Biochemist: The target is the CRISPR-associated endoribonuclease Cas2 from Gammaproteobacteria: MAQPIIIYAVCFDISDDRIRRNVGKILLGYGDRVQESVFEIAVKTPYQLHQLIGQLRPLLEESDKLRFYRLCANCREQSHVIGEGRIADWPNAIIIC

The starting antibody Fv, numbered sequentially along each chain, is: VH: EVQLVESGGGLVQPGGSLRLSCAASGFTFRYSSMHWVRQAPGKGLEWVASIKVLVSLDYYADSVKGRFTISADTSKNTAYLQMNSLRAEDTAVYYCARKAPYYDPRASMSYWGQGTLVTVSS VL: DIQMTQSPSSLSASVGDRVTITCRASQSISKYLAWYQQKPGKAPKLLIYSASTLQSGVPSRFSGSRSGTDFTLTISSLQPEDFATYYCQQYKSSPLTFGEGTKVEIK

Here is the predicted structure of the unmutated complex.
Amino acid sequence: MAQPIIIYAVCFDISDDRIRRNVGKILLGYGDRVQESVFEIAVKTPYQLHQLIGQLRPLLEESDKLRFYRLCANCREQSHVIGEGRIADWPNAIIIC
Amino acid sequence: EVQLVESGGGLVQPGGSLRLSCAASGFTFRYSSMHWVRQAPGKGLEWVASIKVLVSLDYYADSVKGRFTISADTSKNTAYLQMNSLRAEDTAVYYCARKAPYYDPRASMSYWGQGTLVTVSS
Amino acid sequence: DIQMTQSPSSLSASVGDRVTITCRASQSISKYLAWYQQKPGKAPKLLIYSASTLQSGVPSRFSGSRSGTDFTLTISSLQPEDFATYYCQQYKSSPLTFGEGTKVEIK
């Protein structure tokens, strides 16, 4: 049975190497790195997103930037990759808008 | 040091069930993706199942869908493969594996356990 | 599903020989291709990922290359410890798939 998931593109601008590595480590638990500072992640509930934000917020400094862009299934399907890379692979899942 | 130790293999009759365990140490288990790969005697490698531990997103090869269930227990740093309705063609050494360190998201499986043998025979 | 066609299935070579093993993907996998070495009774060991990047601790006599959907593993000067079976694997998309393997034996 396909699992319902909510997808976000996570984009960040973090200059400190230690902070950037820690942010990446946490995000890998939720999804894949698709570019150096861009992840595609999945959560099953809004509560999981809240937990993720709670984990990330204390790591960030005042100048750091981190954004979540929610991706509906149709928007993801209409997205394009140019050059080397791939869109994240979510088999056995239904993307909830 | 990353360690993966499989256990739970053995002899089982067709139609039987078996649960494999993969005890993990030396890395942050909850942020990991874990995989099961099998190798029938004298044959090549076949991917079986994967799980993103933290979010419990599981994936299966077509040959095992509906019969096998991958799961993880973060309190024990252990991944499991529940195998039901076993068939002779499921006879293999089962390896658990973890993908490369989190700094290289494009790397494949860089850490493997020793394997555990499952024999399905009358 | 992406099929990986690996050749040859086996080969015999002498210490010091240059050895090449090829894999062809049934569709584009970009550079998401790994090579593994497996010795009898042991788990596979990652040699190369991203088609051409050596895993840490792997001798430089191993190299990987890509031309479109064709991938090559080369051992520039075969050593006694290199007699093993080699597998390619695509990891672009699920289901993850392996080549059939190439056994490298002593001539």

Structural biologist: Every structure and every effect on binding here comes from computation, not experiment.

Biochemist: The first mutant combines VH Y31D, L54E and L57M. VH Y31 rests on target K25, I26 and G29 and hydrogen-bonds to Q55; VH L54 contacts target G29 and Y30; VH L57 contacts target Q3, I5, K44 and W90. Which way does affinity shift?

Structural biologist: Neither way; predicted affinity is about unchanged, so the starting design remains the parent. The pose differs, though: VH D31 has no steady partner, VH E54 meets target P58, and VH M57 meets target R18. A tie in another pose says little about the original contacts.

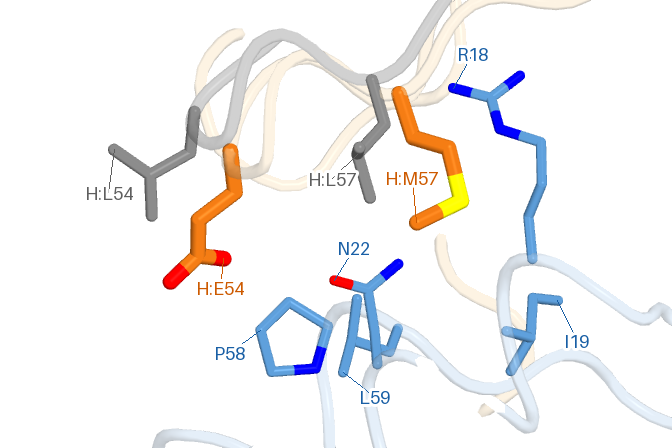
VH L57M and L54E near target R18 and P58, with the parent laid onto the new pose, old side chains gray, new ones orange and target residues blue. In every panel, a dashed line is a polar contact in that particular model; only those that persist from model to model count as bonds in the text.

Biochemist: VH Y102, in CDR-H3, lies against target R21. Is complex formation favoured or disfavoured by Y102D?

Structural biologist: Neither, by prediction, and the parent stays. The aspartate makes a backbone hydrogen bond to target R33, and VL K92 reaches target R86, but VH V55 loses its bond to target K44. These changes may cancel.

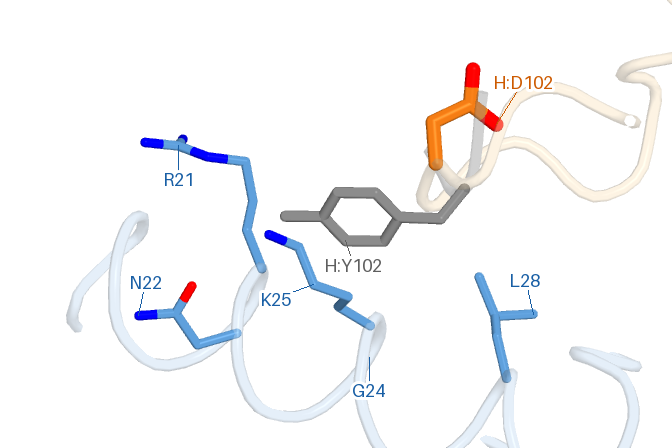
VH Y102D beside target R21, K25 and L28.

Biochemist: Now VH Y102D comes with VH R106Y and VL S93T. VH R106 has no steady contact, and VL S93 only grazes target D89. Should I worry about binding?

Structural biologist: No, it is predicted to strengthen, and this becomes the parent. VH D102 meets target L28 and R33, VH Y106 hydrogen-bonds to the target G85 backbone, and VL T93 still grazes target D89. VH T28 lets go of target K25. Since Y102D alone is neutral, the new tyrosine may contribute, but its effect isn't isolated.

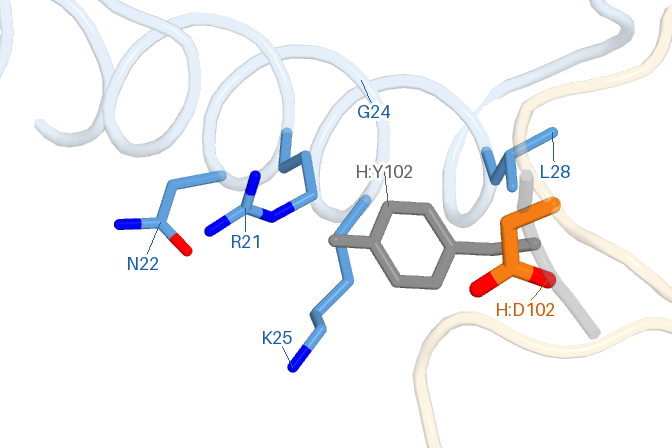
VH Y102D with target R21, G24, K25 and L28.

Biochemist: VH Y59, in CDR-H2, sits against target P91. Any binding penalty from Y59L?

Structural biologist: Yes, a predicted penalty. Leucine still touches the proline, but VH Y31 loses its backbone bond to target G29. A flat aromatic face probably suits the proline ring better than a branched chain does.

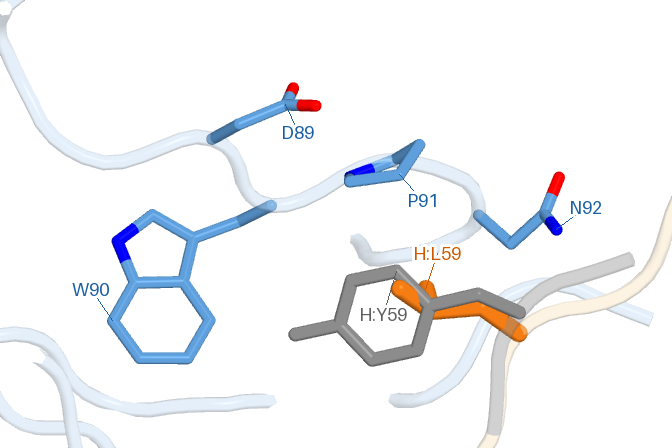
VH Y59L beside target W90, P91 and N92.

Biochemist: VL S30, in CDR-L1, hydrogen-bonds to target E84 and the G85 backbone. Compared with the parent, does S30V improve binding?

Structural biologist: No, modelled binding declines. Valine leans on target E84, whose salt bridge switches from VL R66 to VL K31. The likely cost is losing a hydroxyl that satisfies this polar loop.

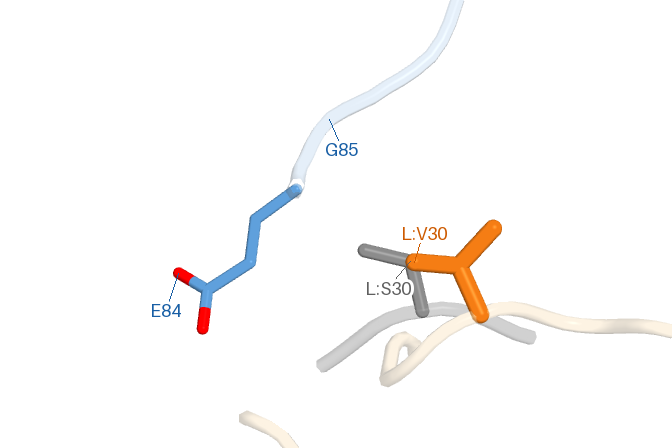
VL S30V next to target E84 and G85.

Biochemist: Take VH T28D, Y31T and K52I together. VH T28 brushes target K25, VH Y31 lies along the helix there, and VH K52 contacts target G31 and forms a salt bridge with D32. Where does affinity go?

Structural biologist: Sharply downward in the prediction, and no reliable pose emerges. Losing both an aromatic contact and a charge pair could explain that, but no single edit can be blamed.

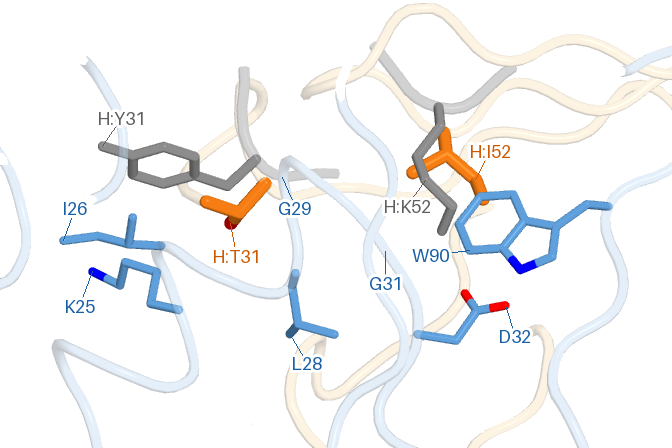
VH Y31T and K52I laid onto the parent's pose, near target K25, G29, G31 and D32.

Biochemist: VH Y106 hydrogen-bonds to the target G85 backbone. Does Y106F favour or disfavour the complex?

Structural biologist: Neither; computed binding is about the same, so tyrosine stays. Phenylalanine lies against target E84 and G85, suggesting that ring packing can stand in for the hydrogen bond.

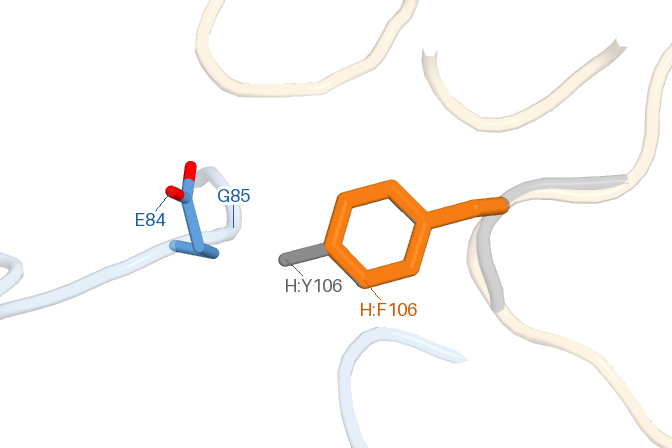
VH Y106F beside target E84 and G85.

Biochemist: VL P95, in CDR-L3, has no lasting target contact. I'm worried P95R might wreck binding. Should I be?

Structural biologist: No, it is expected to enhance binding, and this mutant becomes the parent. Arginine settles against target P91, while VL S94 gains contact with that proline and a bond to the target D89 backbone. No new salt bridge appears, so longer reach or a freer loop is the likelier reason.

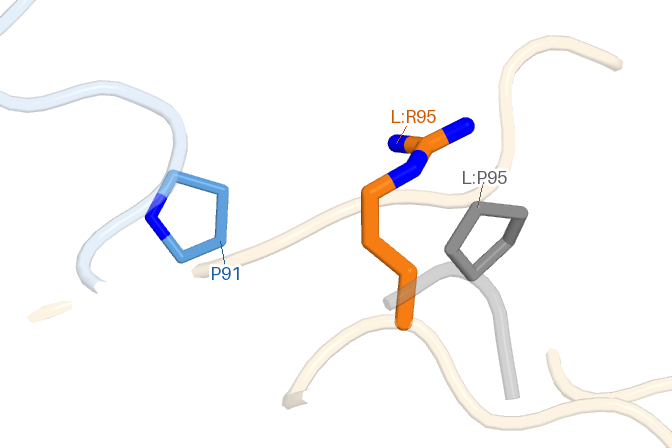
VL P95R beside target P91.

Biochemist: VH D102 touches target L28 and makes a backbone bond to R33. Is there a penalty for D102G?

Structural biologist: Yes, a large one in predicted binding. Glycine hardly reaches target L28, VH P105 leaves target Q35, and VH Y106 loses its bond to target G85. Glycine may loosen CDR-H3 as well as removing a contact.

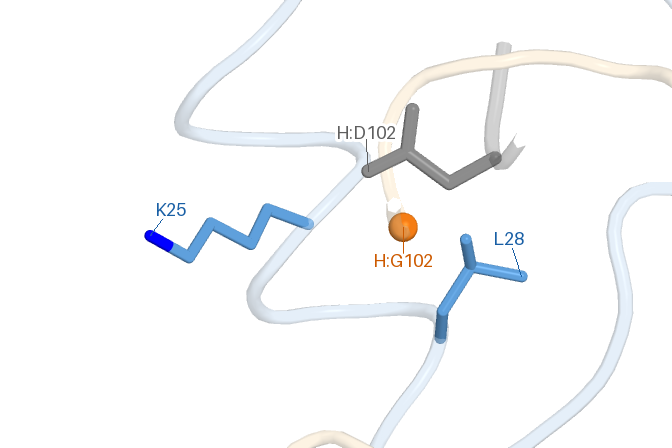
VH D102G near target K25 and L28.

Biochemist: Next come VH Y31L, VH D102V and VL K31H. The tyrosine contacts target K25, I26, G29 and Q55, the aspartate target L28 and R33, and the lysine target E84. Does this version bind better than the parent?

Structural biologist: No, predicted binding falls steeply, with no dependable pose to inspect. Disturbing several loops at once may remove too much support, but the effects can't be separated.

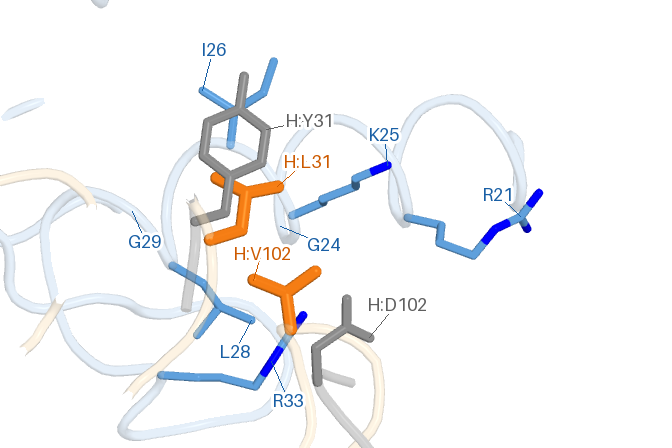
VH Y31L and D102V laid onto the parent's pose, near target K25, I26, L28 and R33.

Biochemist: VL Y32, in CDR-L1, lies over target G85 and R86. In which direction does Y32F move affinity?

Structural biologist: Far downward, by prediction. Phenylalanine keeps both contacts, but VH P105 loses target Q35, and VH K99 comes near the similarly positive target R86. Only a hydroxyl is removed, so it probably helps position this region.

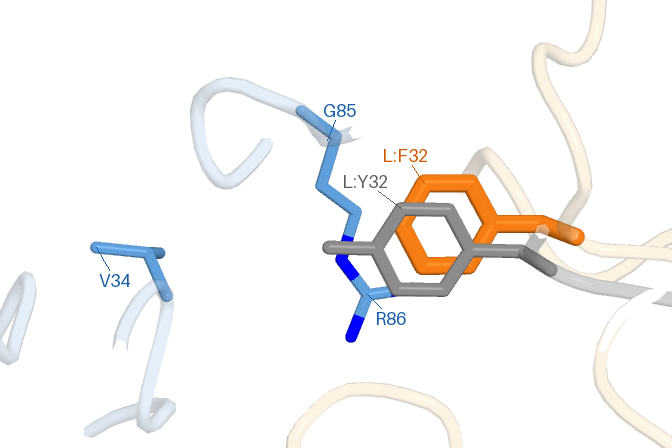
VL Y32F among target V34, G85 and R86.

Biochemist: And VL Y32L, replacing that same ring over target G85 and R86: is complex formation favoured or disfavoured?

Structural biologist: Strongly disfavoured in the model. Leucine keeps only target R86, the same positive charges approach each other, and CDR-H3 loses bonds to target R33 and G85. Hydrophobic bulk apparently cannot replace a ring with a polar tip.

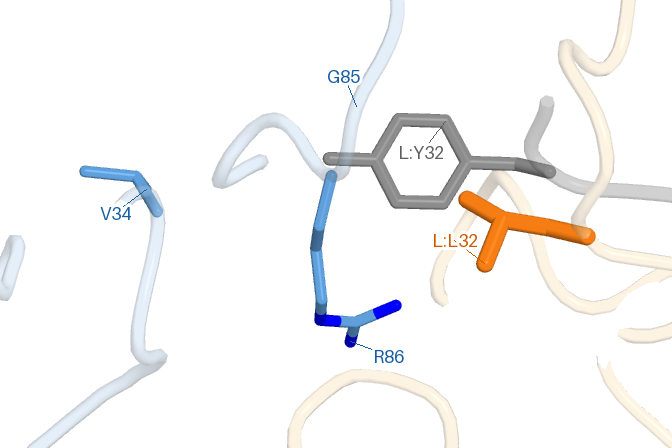
VL Y32L among target V34, G85 and R86.

Biochemist: VH L57, in CDR-H2, nestles among target Q3, I5 and W90. Should I be concerned about L57S?

Structural biologist: Yes, binding is predicted to worsen greatly, and the Fv finds no convincing placement. Serine is probably too small and polar for this largely hydrophobic patch. The earlier mutant carrying methionine here ties with its parent, but with other edits and in another pose.

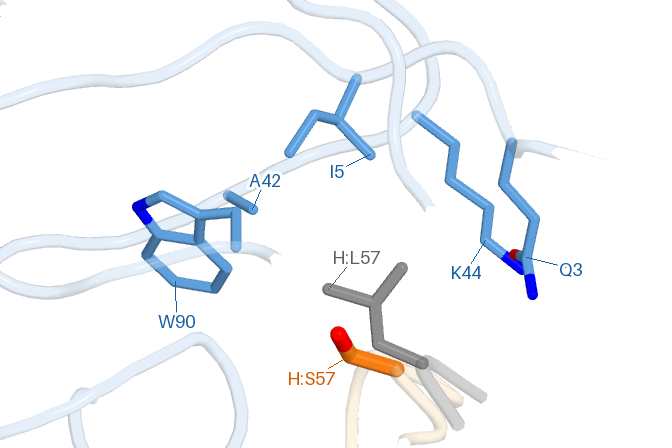
VH L57S laid onto the parent's pose, near target Q3, I5, K44 and W90.

Biochemist: Back to VH Y59, against target P91. Does Y59W cost any binding?

Structural biologist: No, it brings a predicted bonus and is carried into the parent. Tryptophan stays on the proline, while VH K52 gains contact with target G29 and hydrogen bonds to the L28 and G31 backbones. Given leucine's decline, a broad aromatic face seems to seat CDR-H2 better.

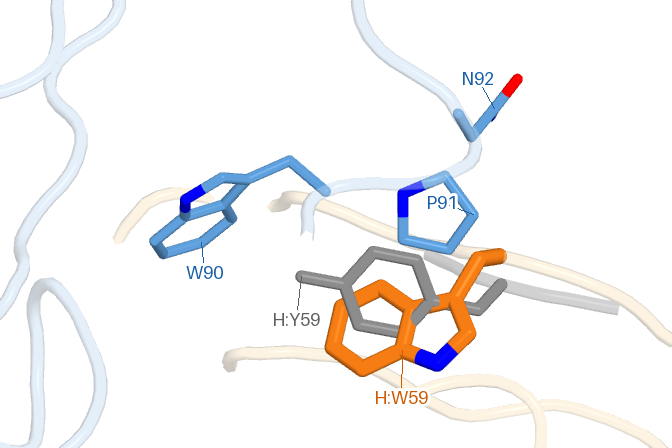
VH Y59W beside target W90, P91 and N92.

Biochemist: VH Y106 still bonds to the target G85 backbone. Does Y106G improve on the new parent?

Structural biologist: No, computed binding weakens. Glycine makes no stable contact, and VH Y103 and P105 lose contacts with target R33. With phenylalanine tolerated, the ring seems to be what matters.

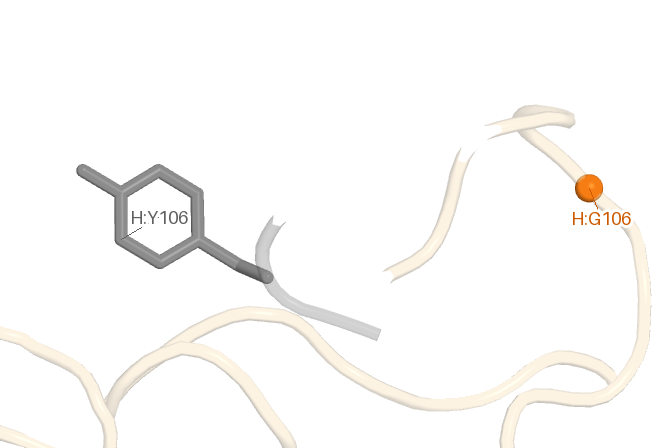
VH Y106G, with the parent laid onto the new pose and no target residue close enough to draw.

Biochemist: VH T28, in CDR-H1, only skims target K25. Which way does T28N shift affinity?

Structural biologist: Neither way appreciably, by prediction, so threonine stays. Asparagine finds no steady partner, and VH Y31 slips off target K25. This position appears peripheral.

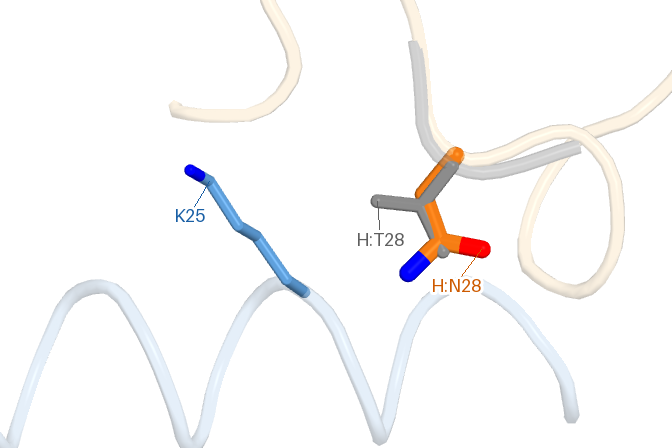
VH T28N near target K25.

Biochemist: VH D102 retains its contacts with target L28 and R33. Does D102S favour or disfavour the complex?

Structural biologist: It is predicted to disfavour it. Serine scarcely reaches target L28, and VH P105 loses target Q35, although VH T28 regains target K25. As with glycine, the residue may be too small to brace the loop. Charge needn't be the reason, since tyrosine and aspartate tie in the starting design.

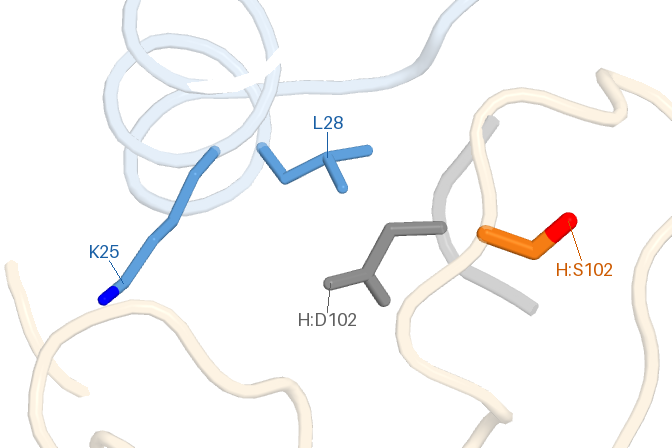
VH D102S near target K25 and L28.

Biochemist: VH P105, in CDR-H3, lies along target R33, V34 and Q35. Is P105S cause for worry?

Structural biologist: Yes, modelled binding worsens. Serine just brushes target R33, VH D102 leaves target L28, and VH Y103 picks up target F12, R20 and R21. Proline likely supplies both a packing surface and the stiffness that holds the loop against this strand.

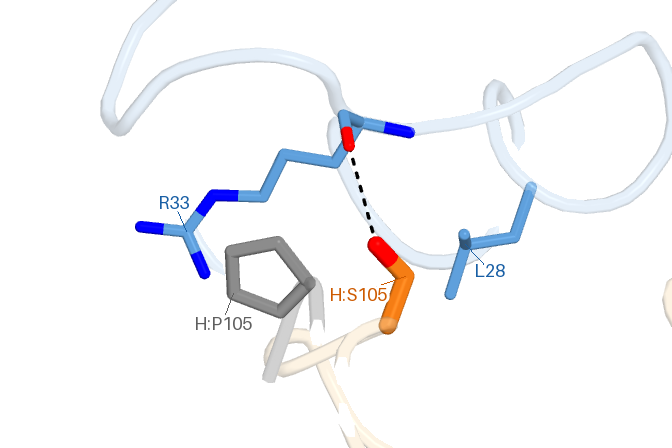
VH P105S near target L28 and R33, with the parent laid onto the new pose.

Biochemist: Which design comes out best overall?

Structural biologist: The one carrying VH Y59W, Y102D and R106Y with VL S93T and P95R. It is predicted to bind far better than the start, with a confidently modelled interface: VH: EVQLVESGGGLVQPGGSLRLSCAASGFTFRYSSMHWVRQAPGKGLEWVASIKVLVSLDWYADSVKGRFTISADTSKNTAYLQMNSLRAEDTAVYYCARKAPDYDPYASMSYWGQGTLVTVSS VL: DIQMTQSPSSLSASVGDRVTITCRASQSISKYLAWYQQKPGKAPKLLIYSASTLQSGVPSRFSGSRSGTDFTLTISSLQPEDFATYYCQQYKTSRLTFGEGTKVEIK

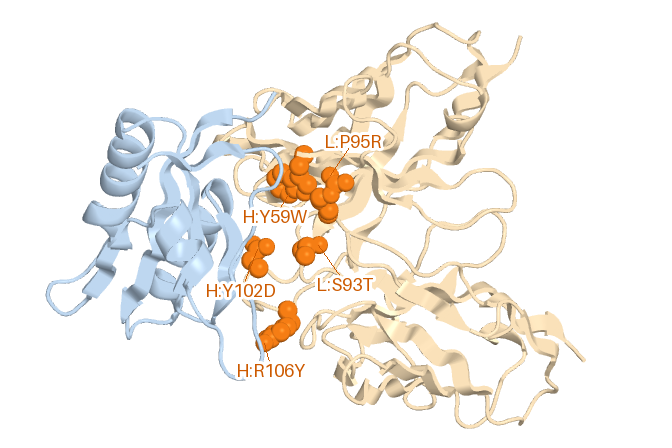
The whole final complex, with Cas2 pale blue, the Fv pale orange and side chains that differ from the start as orange spheres.

Biochemist: What does this target want from a binder?

Structural biologist: The predictions favour covering target P91 with a broad aromatic at VH 59 and arginine at VL 95, while leucine at VH 57 covers target I5 and W90. The target loop from E84 to R86 prefers hydroxyls on VL S30 and Y32; in the final model, that tyrosine hydrogen-bonds to the target R86 backbone. At VH 106, either tyrosine or phenylalanine serves.

They also favour VH D102 against target L28 and VH P105 along the target strand from R33 to Q35. VH Y31 on the helix and VH K52 paired with target D32 look worth keeping, though neither is edited alone. They argue against glycine or serine at the tested CDR-H3 contacts, a small polar residue at VH 57, leucine at VH 59, and removing either CDR-L1 hydroxyl.